An arginine at the end of a helix stands in the middle of our site on large ribosomal subunit protein eL38, a component of the eukaryotic ribosome. Around it lie lysines, leucines, a second helix and a loop with two prolines. Our binder is an antibody Fv. Every complex we discuss is a computed model, and every binding outcome is predicted rather than measured.

The target sequence: MMHPQKFVQSRPFSPLARGTWSSRTSNKMPRKIEEIKDFLLTARRKDAKSVKIKKNKDNVKFKVRCSRYLYTLVITDKEKAEKLKQSLPPGLAVKELK

The starting design: VH: QVQLQESGAGLVKPSETLSLTCGVAGGPIRGFLWSWIRQPPGKGLEWIGEIISDIYQKYNPSLKSRVTISVDTSKSQFSLKLSSVTAADTAVYYCARLGEHPGGGTTLDYWGQGTLVTVSS VL: DIQMTQSPSILSASVGDRVTITCRASQSIGSKLAWYQQKPGKAPTLVIYDASSLQSGVPSRFSGTESGTEFTLTISSLQPDDFATYYCQQTYSSPLTFGQGTKLEIK

Folding the sequences together gives this model.
Amino acid sequence: MMHPQKFVQSRPFSPLARGTWSSRTSNKMPRKIEEIKDFLLTARRKDAKSVKIKKNKDNVKFKVRCSRYLYTLVITDKEKAEKLKQSLPPGLAVKELK
Amino acid sequence: QVQLQESGAGLVKPSETLSLTCGVAGGPIRGFLWSWIRQPPGKGLEWIGEIISDIYQKYNPSLKSRVTISVDTSKSQFSLKLSSVTAADTAVYYCARLGEHPGGGTTLDYWGQGTLVTVSS
Amino acid sequence: DIQMTQSPSILSASVGDRVTITCRASQSIGSKLAWYQQKPGKAPTLVIYDASSLQSGVPSRFSGTESGTEFTLTISSLQPDDFATYYCQQTYSSPLTFGQGTKLEIK
Repeated sequence: MMHPQKFVQSRPFSPLARGTWSSRTSNKMPRKIEEIKDFLLTARRKDAKSVKIKKNKDNVKFKVRCSRYLYTLVITDKEKAEKLKQSLPPGLAVKELK
Repeated sequence: QVQLQESGAGLVKPSETLSLTCGVAGGPIRGFLWSWIRQPPGKGLEWIGEIISDIYQKYNPSLKSRVTISVDTSKSQFSLKLSSVTAADTAVYYCARLGEHPGGGTTLDYWGQGTLVTVSS
Repeated sequence: DIQMTQSPSILSASVGDRVTITCRASQSIGSKLAWYQQKPGKAPTLVIYDASSLQSGVPSRFSGTESGTEFTLTISSLQPDDFATYYCQQTYSSPLTFGQGTKLEIK
């Protein structure tokens, strides 16, 4: 049985991103973020450890690792993705994957 | 210590465009959430919208067709334009920034002093 | 849109009183609630964030609590500097919305 998980300090996700989940957490459970605002707020959390950036043919994926979850934002506009990279918190470890 | 200061015309004629600029001093502008809030005289607070650089904007649905918020990072400024104003748009206008809190959410802990804009013939 | 209903609209109290202001959200917002203080002619200032966390520089007589969709701001011993208008704000989702305000006046 799948248990949807909610995190206490989360901002609202889009209906699609919030599908079915519950509050009990797993360190391996991925979470989708639909908006840049929510990703940047997540990246500024105390428990945010690193961001990985993967450029694909049709999009750019940003993944922020927090204590319990890996949060993923997908951006299709590559100019916007480059500007988002420049807007990440300065003290956060950032790794660009090739 | 981030400091915010609104500037712009205090009197705007009906049907024209209200235009305000918020100067940001003592901190970076890129990557932070910037907002405009207004307060009609003697009334409560209304969120107008928010912006992060040129990568994210969101507006109050009640104003969305008339409002534009923009950032000029080279001048450390962000701005508000509200078109087709009426007397109902008379208010004190505040600019504000999201505070650096561990919990997240949109909590505005740096505010400008506010500037009154009167819409009158 | 999430509606925030504040009560009372006006609260009369004396220095030294314990006062409580209530704010109710129209839906669940978790702990995503802020309290602001506003004095006449001045911008609002943040008092409480995340429902119960005290903003830096705010006296410890201010506190916030939550139960379900109901949130409270408490001043344990009212001081002259505390007479002001107080607003709650949900910080959960845009459009961000405020309560209508509570004016705390000297009795």

Numbering is sequential along each chain, and binder residues are marked VH or VL. That arginine, target R44, initially meets VH G31 and F32. Target K37 is surrounded by VH L33, E50, I52, Y56 and T106, while VH R30, D54 and I55 reach the second helix. We compare each variant with the reference, the best design so far, beginning with this one.

Does VH L33E + VL K32H push predicted affinity up or down? Far down. VH L33, in CDR-H1, rests against target K37, while VL K32 has no steady partner. Glutamate might seem a natural match for lysine, but the variant cannot be placed reliably on the target, so contacts cannot explain the loss.

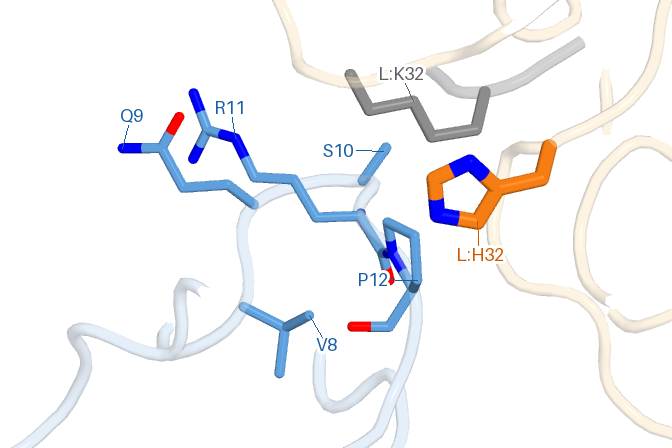
VL K32H is shown with the old side chain in gray, the new one in orange and target V8 through P12 in blue. Only one of the repeated predictions is pictured each time, with dashes for its possible hydrogen bonds; a bond that most other predictions lack is treated as absent in the text.

Up, down, or flat: predicted binding after VH L33V + Y56R? Down. Both new side chains still touch target K37. VH R56, in CDR-H2, gains a salt bridge to target E35 but brings positive charge close to that lysine, and in the shifted complex VH I55 loses target L84. Repulsion and poorer packing may both contribute.

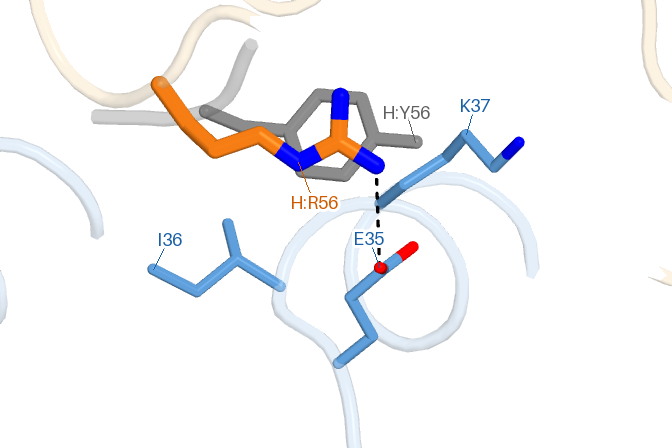
VH Y56R appears with target E35, I36 and K37.

What does VH P102W + VL S93Y do to recognition of the target? Predicted recognition looks essentially the same. VH P102, in CDR-H3, lies against target K46, whereas the tryptophan finds no lasting partner, and VL position 93 has none before or after. Large aromatic rings apparently add little without a surface to cover. The starting design remains our reference.

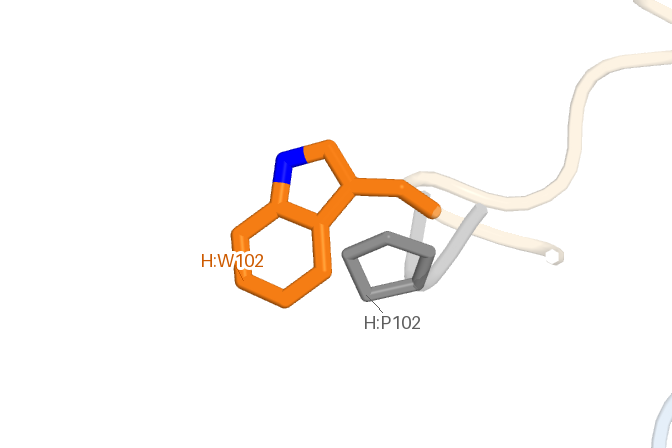
VH P102W is shown with the old binder overlaid on the new pose and no target residue near enough to draw.

How would you characterise VH E100V? Favourable: predicted binding improves. This CDR-H3 glutamate has no steady contact, but valine settles against target L41 and R45. As the binder shifts, VH T106 also reaches target L41, while VH R30 loses its hydrogen bond to target Q86. Leucine and the carbon stem of arginine probably offer a greasy patch, despite the surrounding charge. We carry this substitution forward.

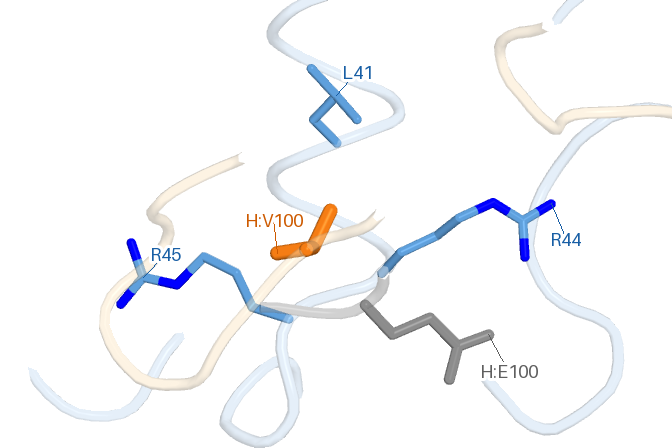
VH E100V appears with target L41, R44 and R45, the old binder overlaid on the new pose.

With VH G31Q + L33Q, would the binder hold on more firmly? No, far less firmly, by prediction. VH position 31 trades its backbone hydrogen bond to target R44 for contact with target S87, L88 and P90. VH Q33 only grazes target K37, which the leucine rests against. New hydrogen bonds form elsewhere but apparently cannot pay for the rearrangement; either substitution could be responsible.

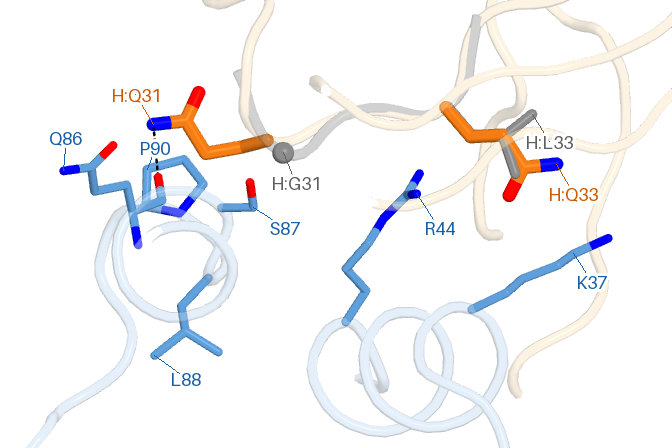
VH G31Q + L33Q appears in overlay with target K37, R44, S87, L88 and P90.

How is binding affected by VH V100E + T106N? Negatively, in the model. The restored glutamate forms a salt bridge with target R44, and the asparagine hydrogen-bonds to target K37. These sound attractive, yet both positions give up contact with target L41. Polar groups must shed water to pair, which may make this a poor exchange for nonpolar packing.

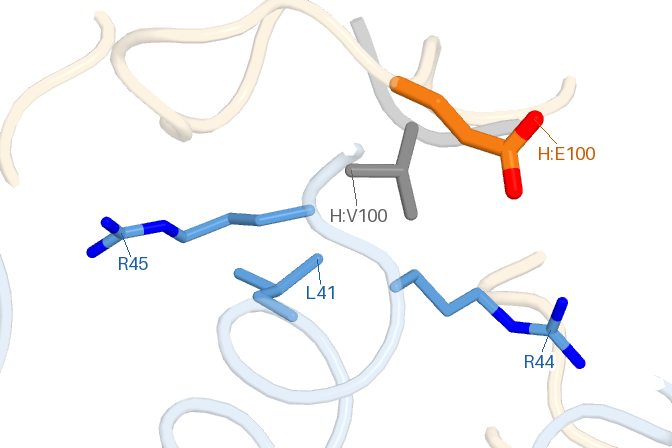
VH V100E is drawn with target L41, R44 and R45.

Which way do you think VH D54P + P102D moves predicted affinity? Up. In CDR-H2, VH position 54 gives up a salt bridge to target K83, and the proline lies across target K83, Q86 and S87. The binder shifts, bringing VH P28 against target P90 and giving VH S53 a backbone hydrogen bond to target S87. VH D102 merely brushes target K46, so the rigid proline is a plausible cause, though not an isolated one. Both substitutions enter the reference.

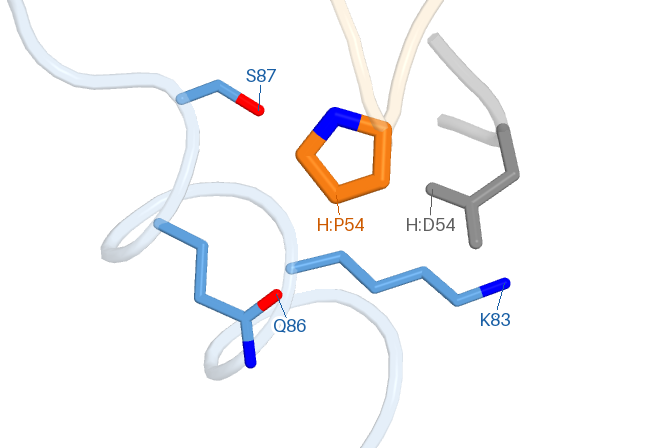
VH D54P is drawn with target K83, Q86 and S87.

Does predicted binding rise, fall or stay flat after VH G31Y + V100M? It falls steeply. The glycine only skims the target, whereas tyrosine presses against target R44, S87 and P90. Methionine keeps target L41 and R45 and exchanges R44 for T42. The newly gained contacts of VH P28 and S53 disappear, suggesting that added bulk unseats the binder.

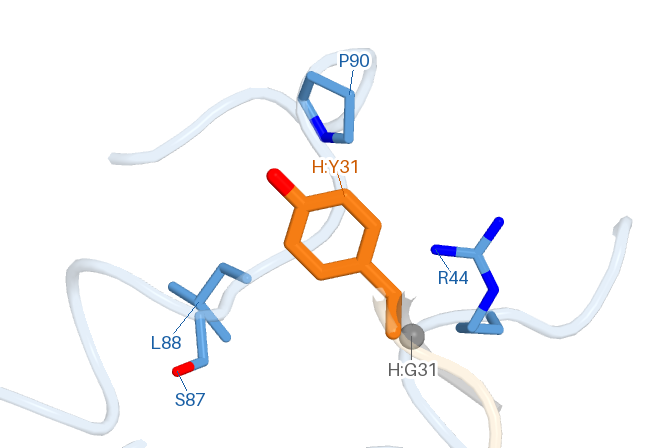
VH G31Y appears in overlay with target R44, S87, L88 and P90.

Can you work out the effect of VH G103E on recognition? It is predicted to stay about the same. This CDR-H3 glycine scarcely reaches target R45, and glutamate makes no steady contact, so its charge seems to go unused. VH T106 leaves target L41 at no evident cost. We keep the reference.

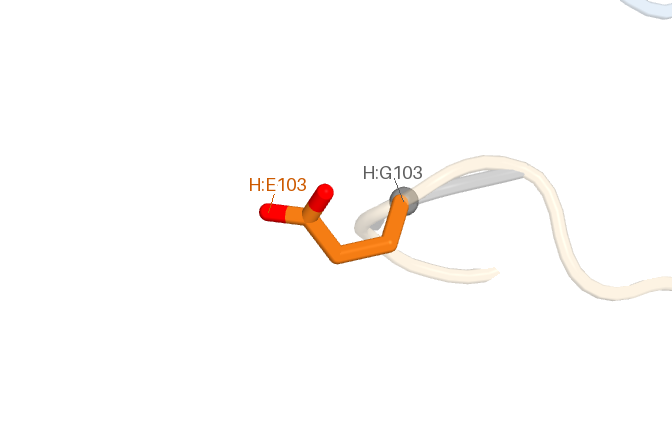
VH G103E is shown with no target residue near enough to draw.

Is VH V100S favourable, unfavourable or neutral? Unfavourable: predicted binding suffers. Valine covers target L41, R44 and R45, while serine offers just a hydrogen bond to target R44. VL S94 also loses its hydrogen bond to target K37. This single substitution strengthens our inference that the patch prefers a nonpolar side chain.

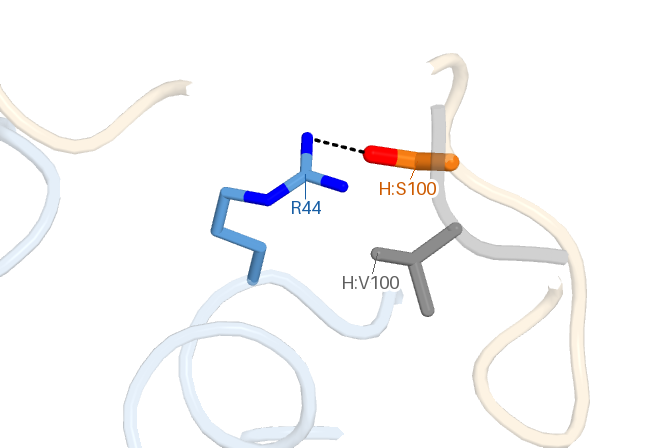
VH V100S appears in overlay with target R44.

Would VH L33G + S53T give a firmer grip? No, the predicted grip is much weaker. Threonine preserves serine's backbone hydrogen bond to target S87, but glycine has no side chain to lay along target K37. VH E50 and I52 close in on that lysine, and VH P28 leaves target P90. Removing the leucine looks the likelier cause, though we cannot separate the two.

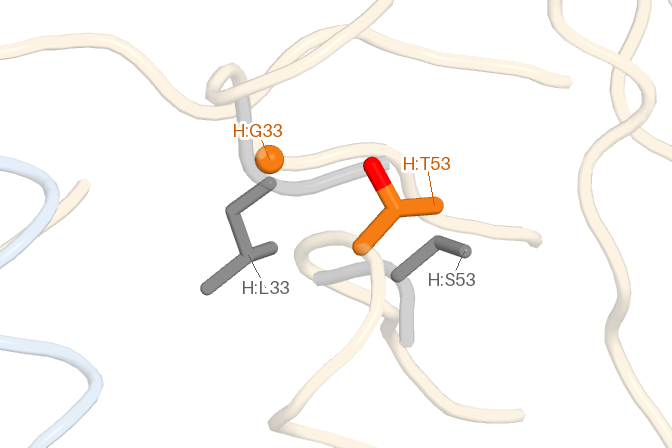
VH L33G + S53T appears in overlay, with no target residue near enough to draw.

How does binding respond to VH I52L + P54L? Very negatively, the model predicts. VH position 52 touches target L40 either way. VH L54 contacts target K83 and adds a backbone hydrogen bond there, but lacks proline's reach to target Q86 and S87. VH P28 and S53 lose their partners too. Both substitutions stay nonpolar, so shape and backbone rigidity probably matter here.

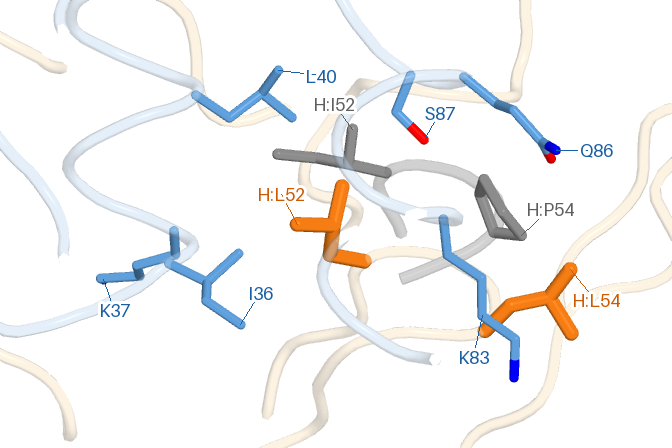
VH I52L + P54L is drawn with target I36, K37, L40, K83, Q86 and S87.

In your opinion, does VH S53H + P54V raise or lower predicted affinity? It lowers it. Histidine only brushes target S87, where serine has a backbone hydrogen bond, and valine retains just target K83 among proline's partners. VH R30 and G31 gain backbone hydrogen bonds to target R44, apparently too little to offset the looser fit along the second helix.

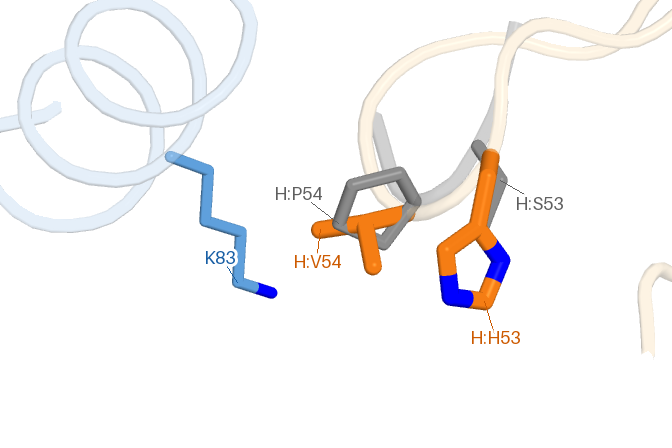
VH S53H + P54V appears in overlay with target K83.

Up, down, or flat for VH I55H? Predicted binding goes far down. This CDR-H2 isoleucine nestles among target I36, K80, K83 and L84, spanning both helices. The variant has no trustworthy modelled arrangement, so we cannot read its contacts. A flat, polar ring presumably suits this hydrocarbon-lined hollow poorly.

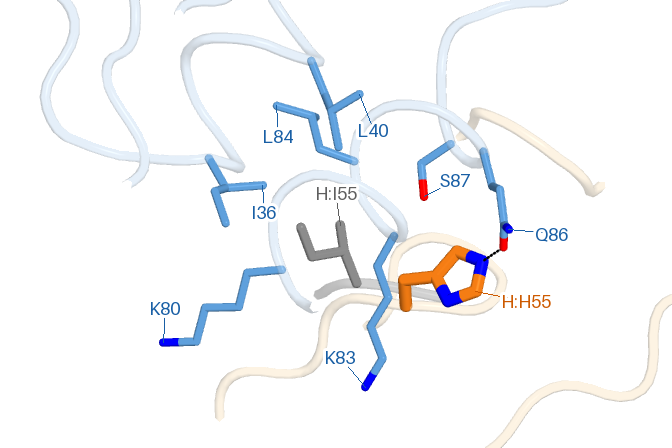
VH I55H is drawn with target residues including I36, L40, K80, K83 and L84.

What happens to recognition with VH G31I + L98I? Predicted recognition suffers greatly. Unlike the lightly touching glycine, VH I31 leans on target P89 and makes a backbone hydrogen bond to target R44. VH position 98, in CDR-H3, loses target L41, and VH P28, S53 and P54 all shed contacts. Crowding at the first site, altered branching at the second, or both could explain it.

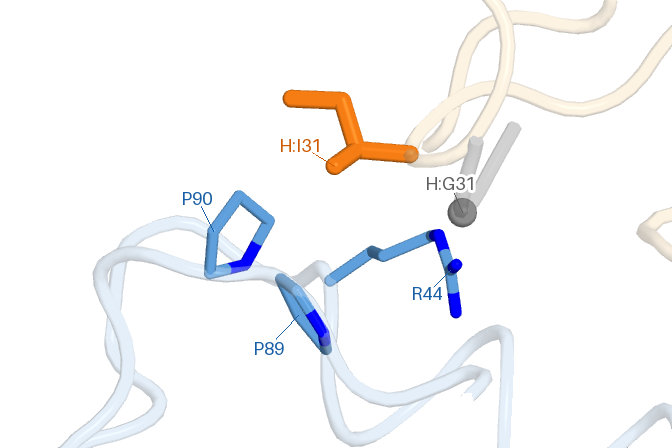
VH G31I appears in overlay with target R44, P89 and P90.

How would you judge VH S53N + G99E? Favourable: predicted binding improves. VH G99, in CDR-H3, has no steady partner, but glutamate there forms a salt bridge with target R44. Asparagine keeps the backbone hydrogen bond to target S87, and VH R30 gains a hydrogen bond to the backbone of target K85. The charge pair may help because it comes without sacrificing VH V100, although neither substitution is tested alone. Both join the reference.

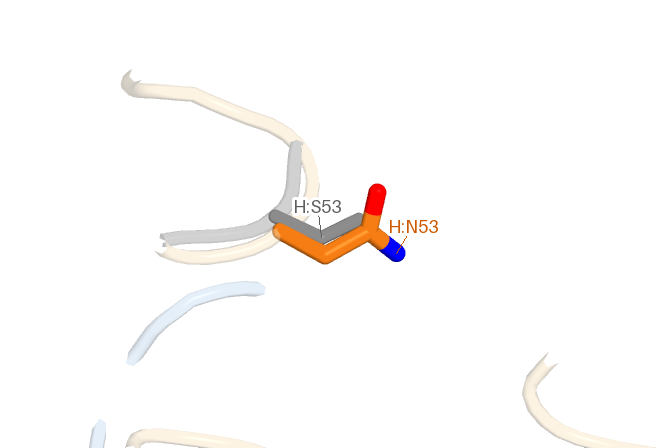
VH S53N appears in overlay, with no target residue near enough to draw.

Given VH P54S + VL Y92E, would the binder hold the target more tightly? No, it is expected to hold far less tightly. Serine hardly reaches target K83 and abandons target Q86 and S87, while VH N53 and I55 lose backbone hydrogen bonds to target S87. VL position 92 has no steady contact in either form. A more flexible CDR-H2 is a reasonable but unproven explanation.

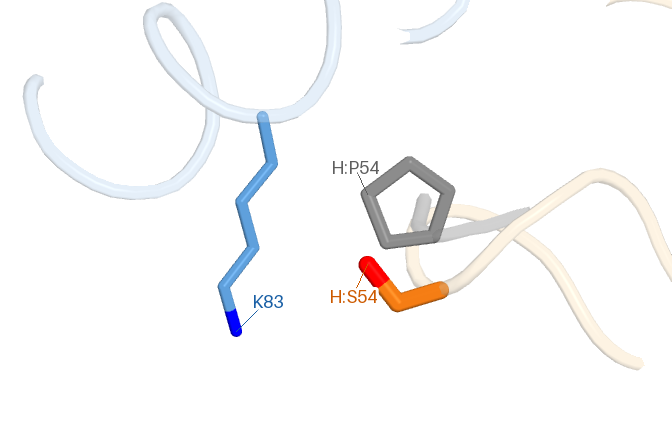
VH P54S appears in overlay with target K83.

How is binding affected by VH G31T? Negatively, and by a large predicted margin. Threonine turns glycine's glancing approach into close contact with target S87 through P90, plus a backbone hydrogen bond to target R44. But VH P28 loses target P90, and VH R30 loses the backbone of target K85 and L88. With the substitution isolated, we can infer that even a modest side chain here displaces more useful neighbours.

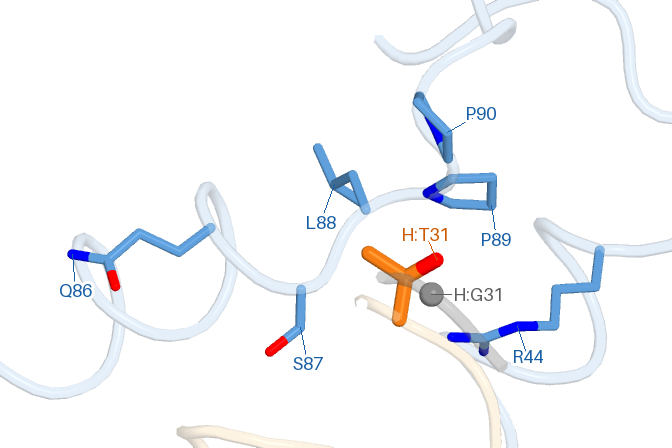
VH G31T is drawn with target R44 and Q86 through P90.

The best design overall therefore carries VH S53N + D54P + G99E + E100V + P102D. It is predicted to bind far better than the start, and its interface is modelled with confidence.

Its sequence: VH: QVQLQESGAGLVKPSETLSLTCGVAGGPIRGFLWSWIRQPPGKGLEWIGEIINPIYQKYNPSLKSRVTISVDTSKSQFSLKLSSVTAADTAVYYCARLEVHDGGGTTLDYWGQGTLVTVSS VL: DIQMTQSPSILSASVGDRVTITCRASQSIGSKLAWYQQKPGKAPTLVIYDASSLQSGVPSRFSGTESGTEFTLTISSLQPDDFATYYCQQTYSSPLTFGQGTKLEIK

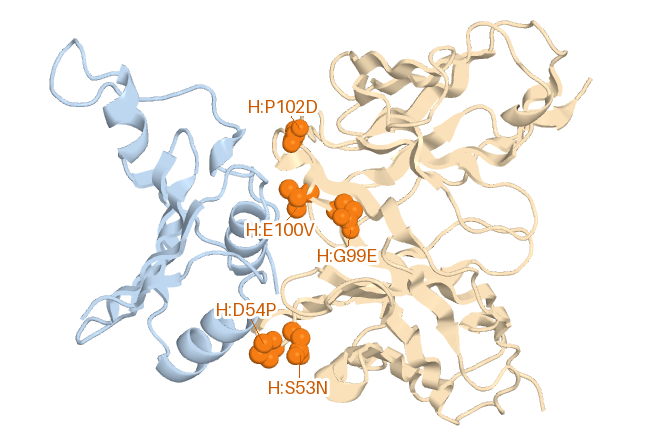
The whole final complex is shown with the target in pale blue, the binder in pale orange and side chains that differ from the start as orange spheres.

So what does this target want from a binder? Along its second helix, the predictions favour a close nonpolar fit: VH I55 between the helices, proline at VH 54 across target K83, Q86 and S87, and a residue such as asparagine or serine at VH 53 that keeps the backbone hydrogen bond to target S87. At the proline loop they favour glycine at VH 31, which seems to leave VH P28 room to meet target P90 and VH R30 room to bond with the target backbone.

Around target R44 and R45, the favoured arrangement places glutamate at VH 99 for the charge beside a compact valine at VH 100 for the carbon stems. Target K37 receives similar treatment, with VH E50 pairing its charge and VH L33 and Y56 flanking it. Every variant that replaces VH L33 fares worse in prediction, though each carries a second substitution.

The predictions argue against a side chain at VH 31, histidine at VH 55, polar residues at VH 100 and, less directly, giving up the proline at VH 54. Bulk or charge that never reaches the target brings no computed gain. Basic as this surface is, the models favour acidic residues only where they meet a partner and leave the key nonpolar contacts in place.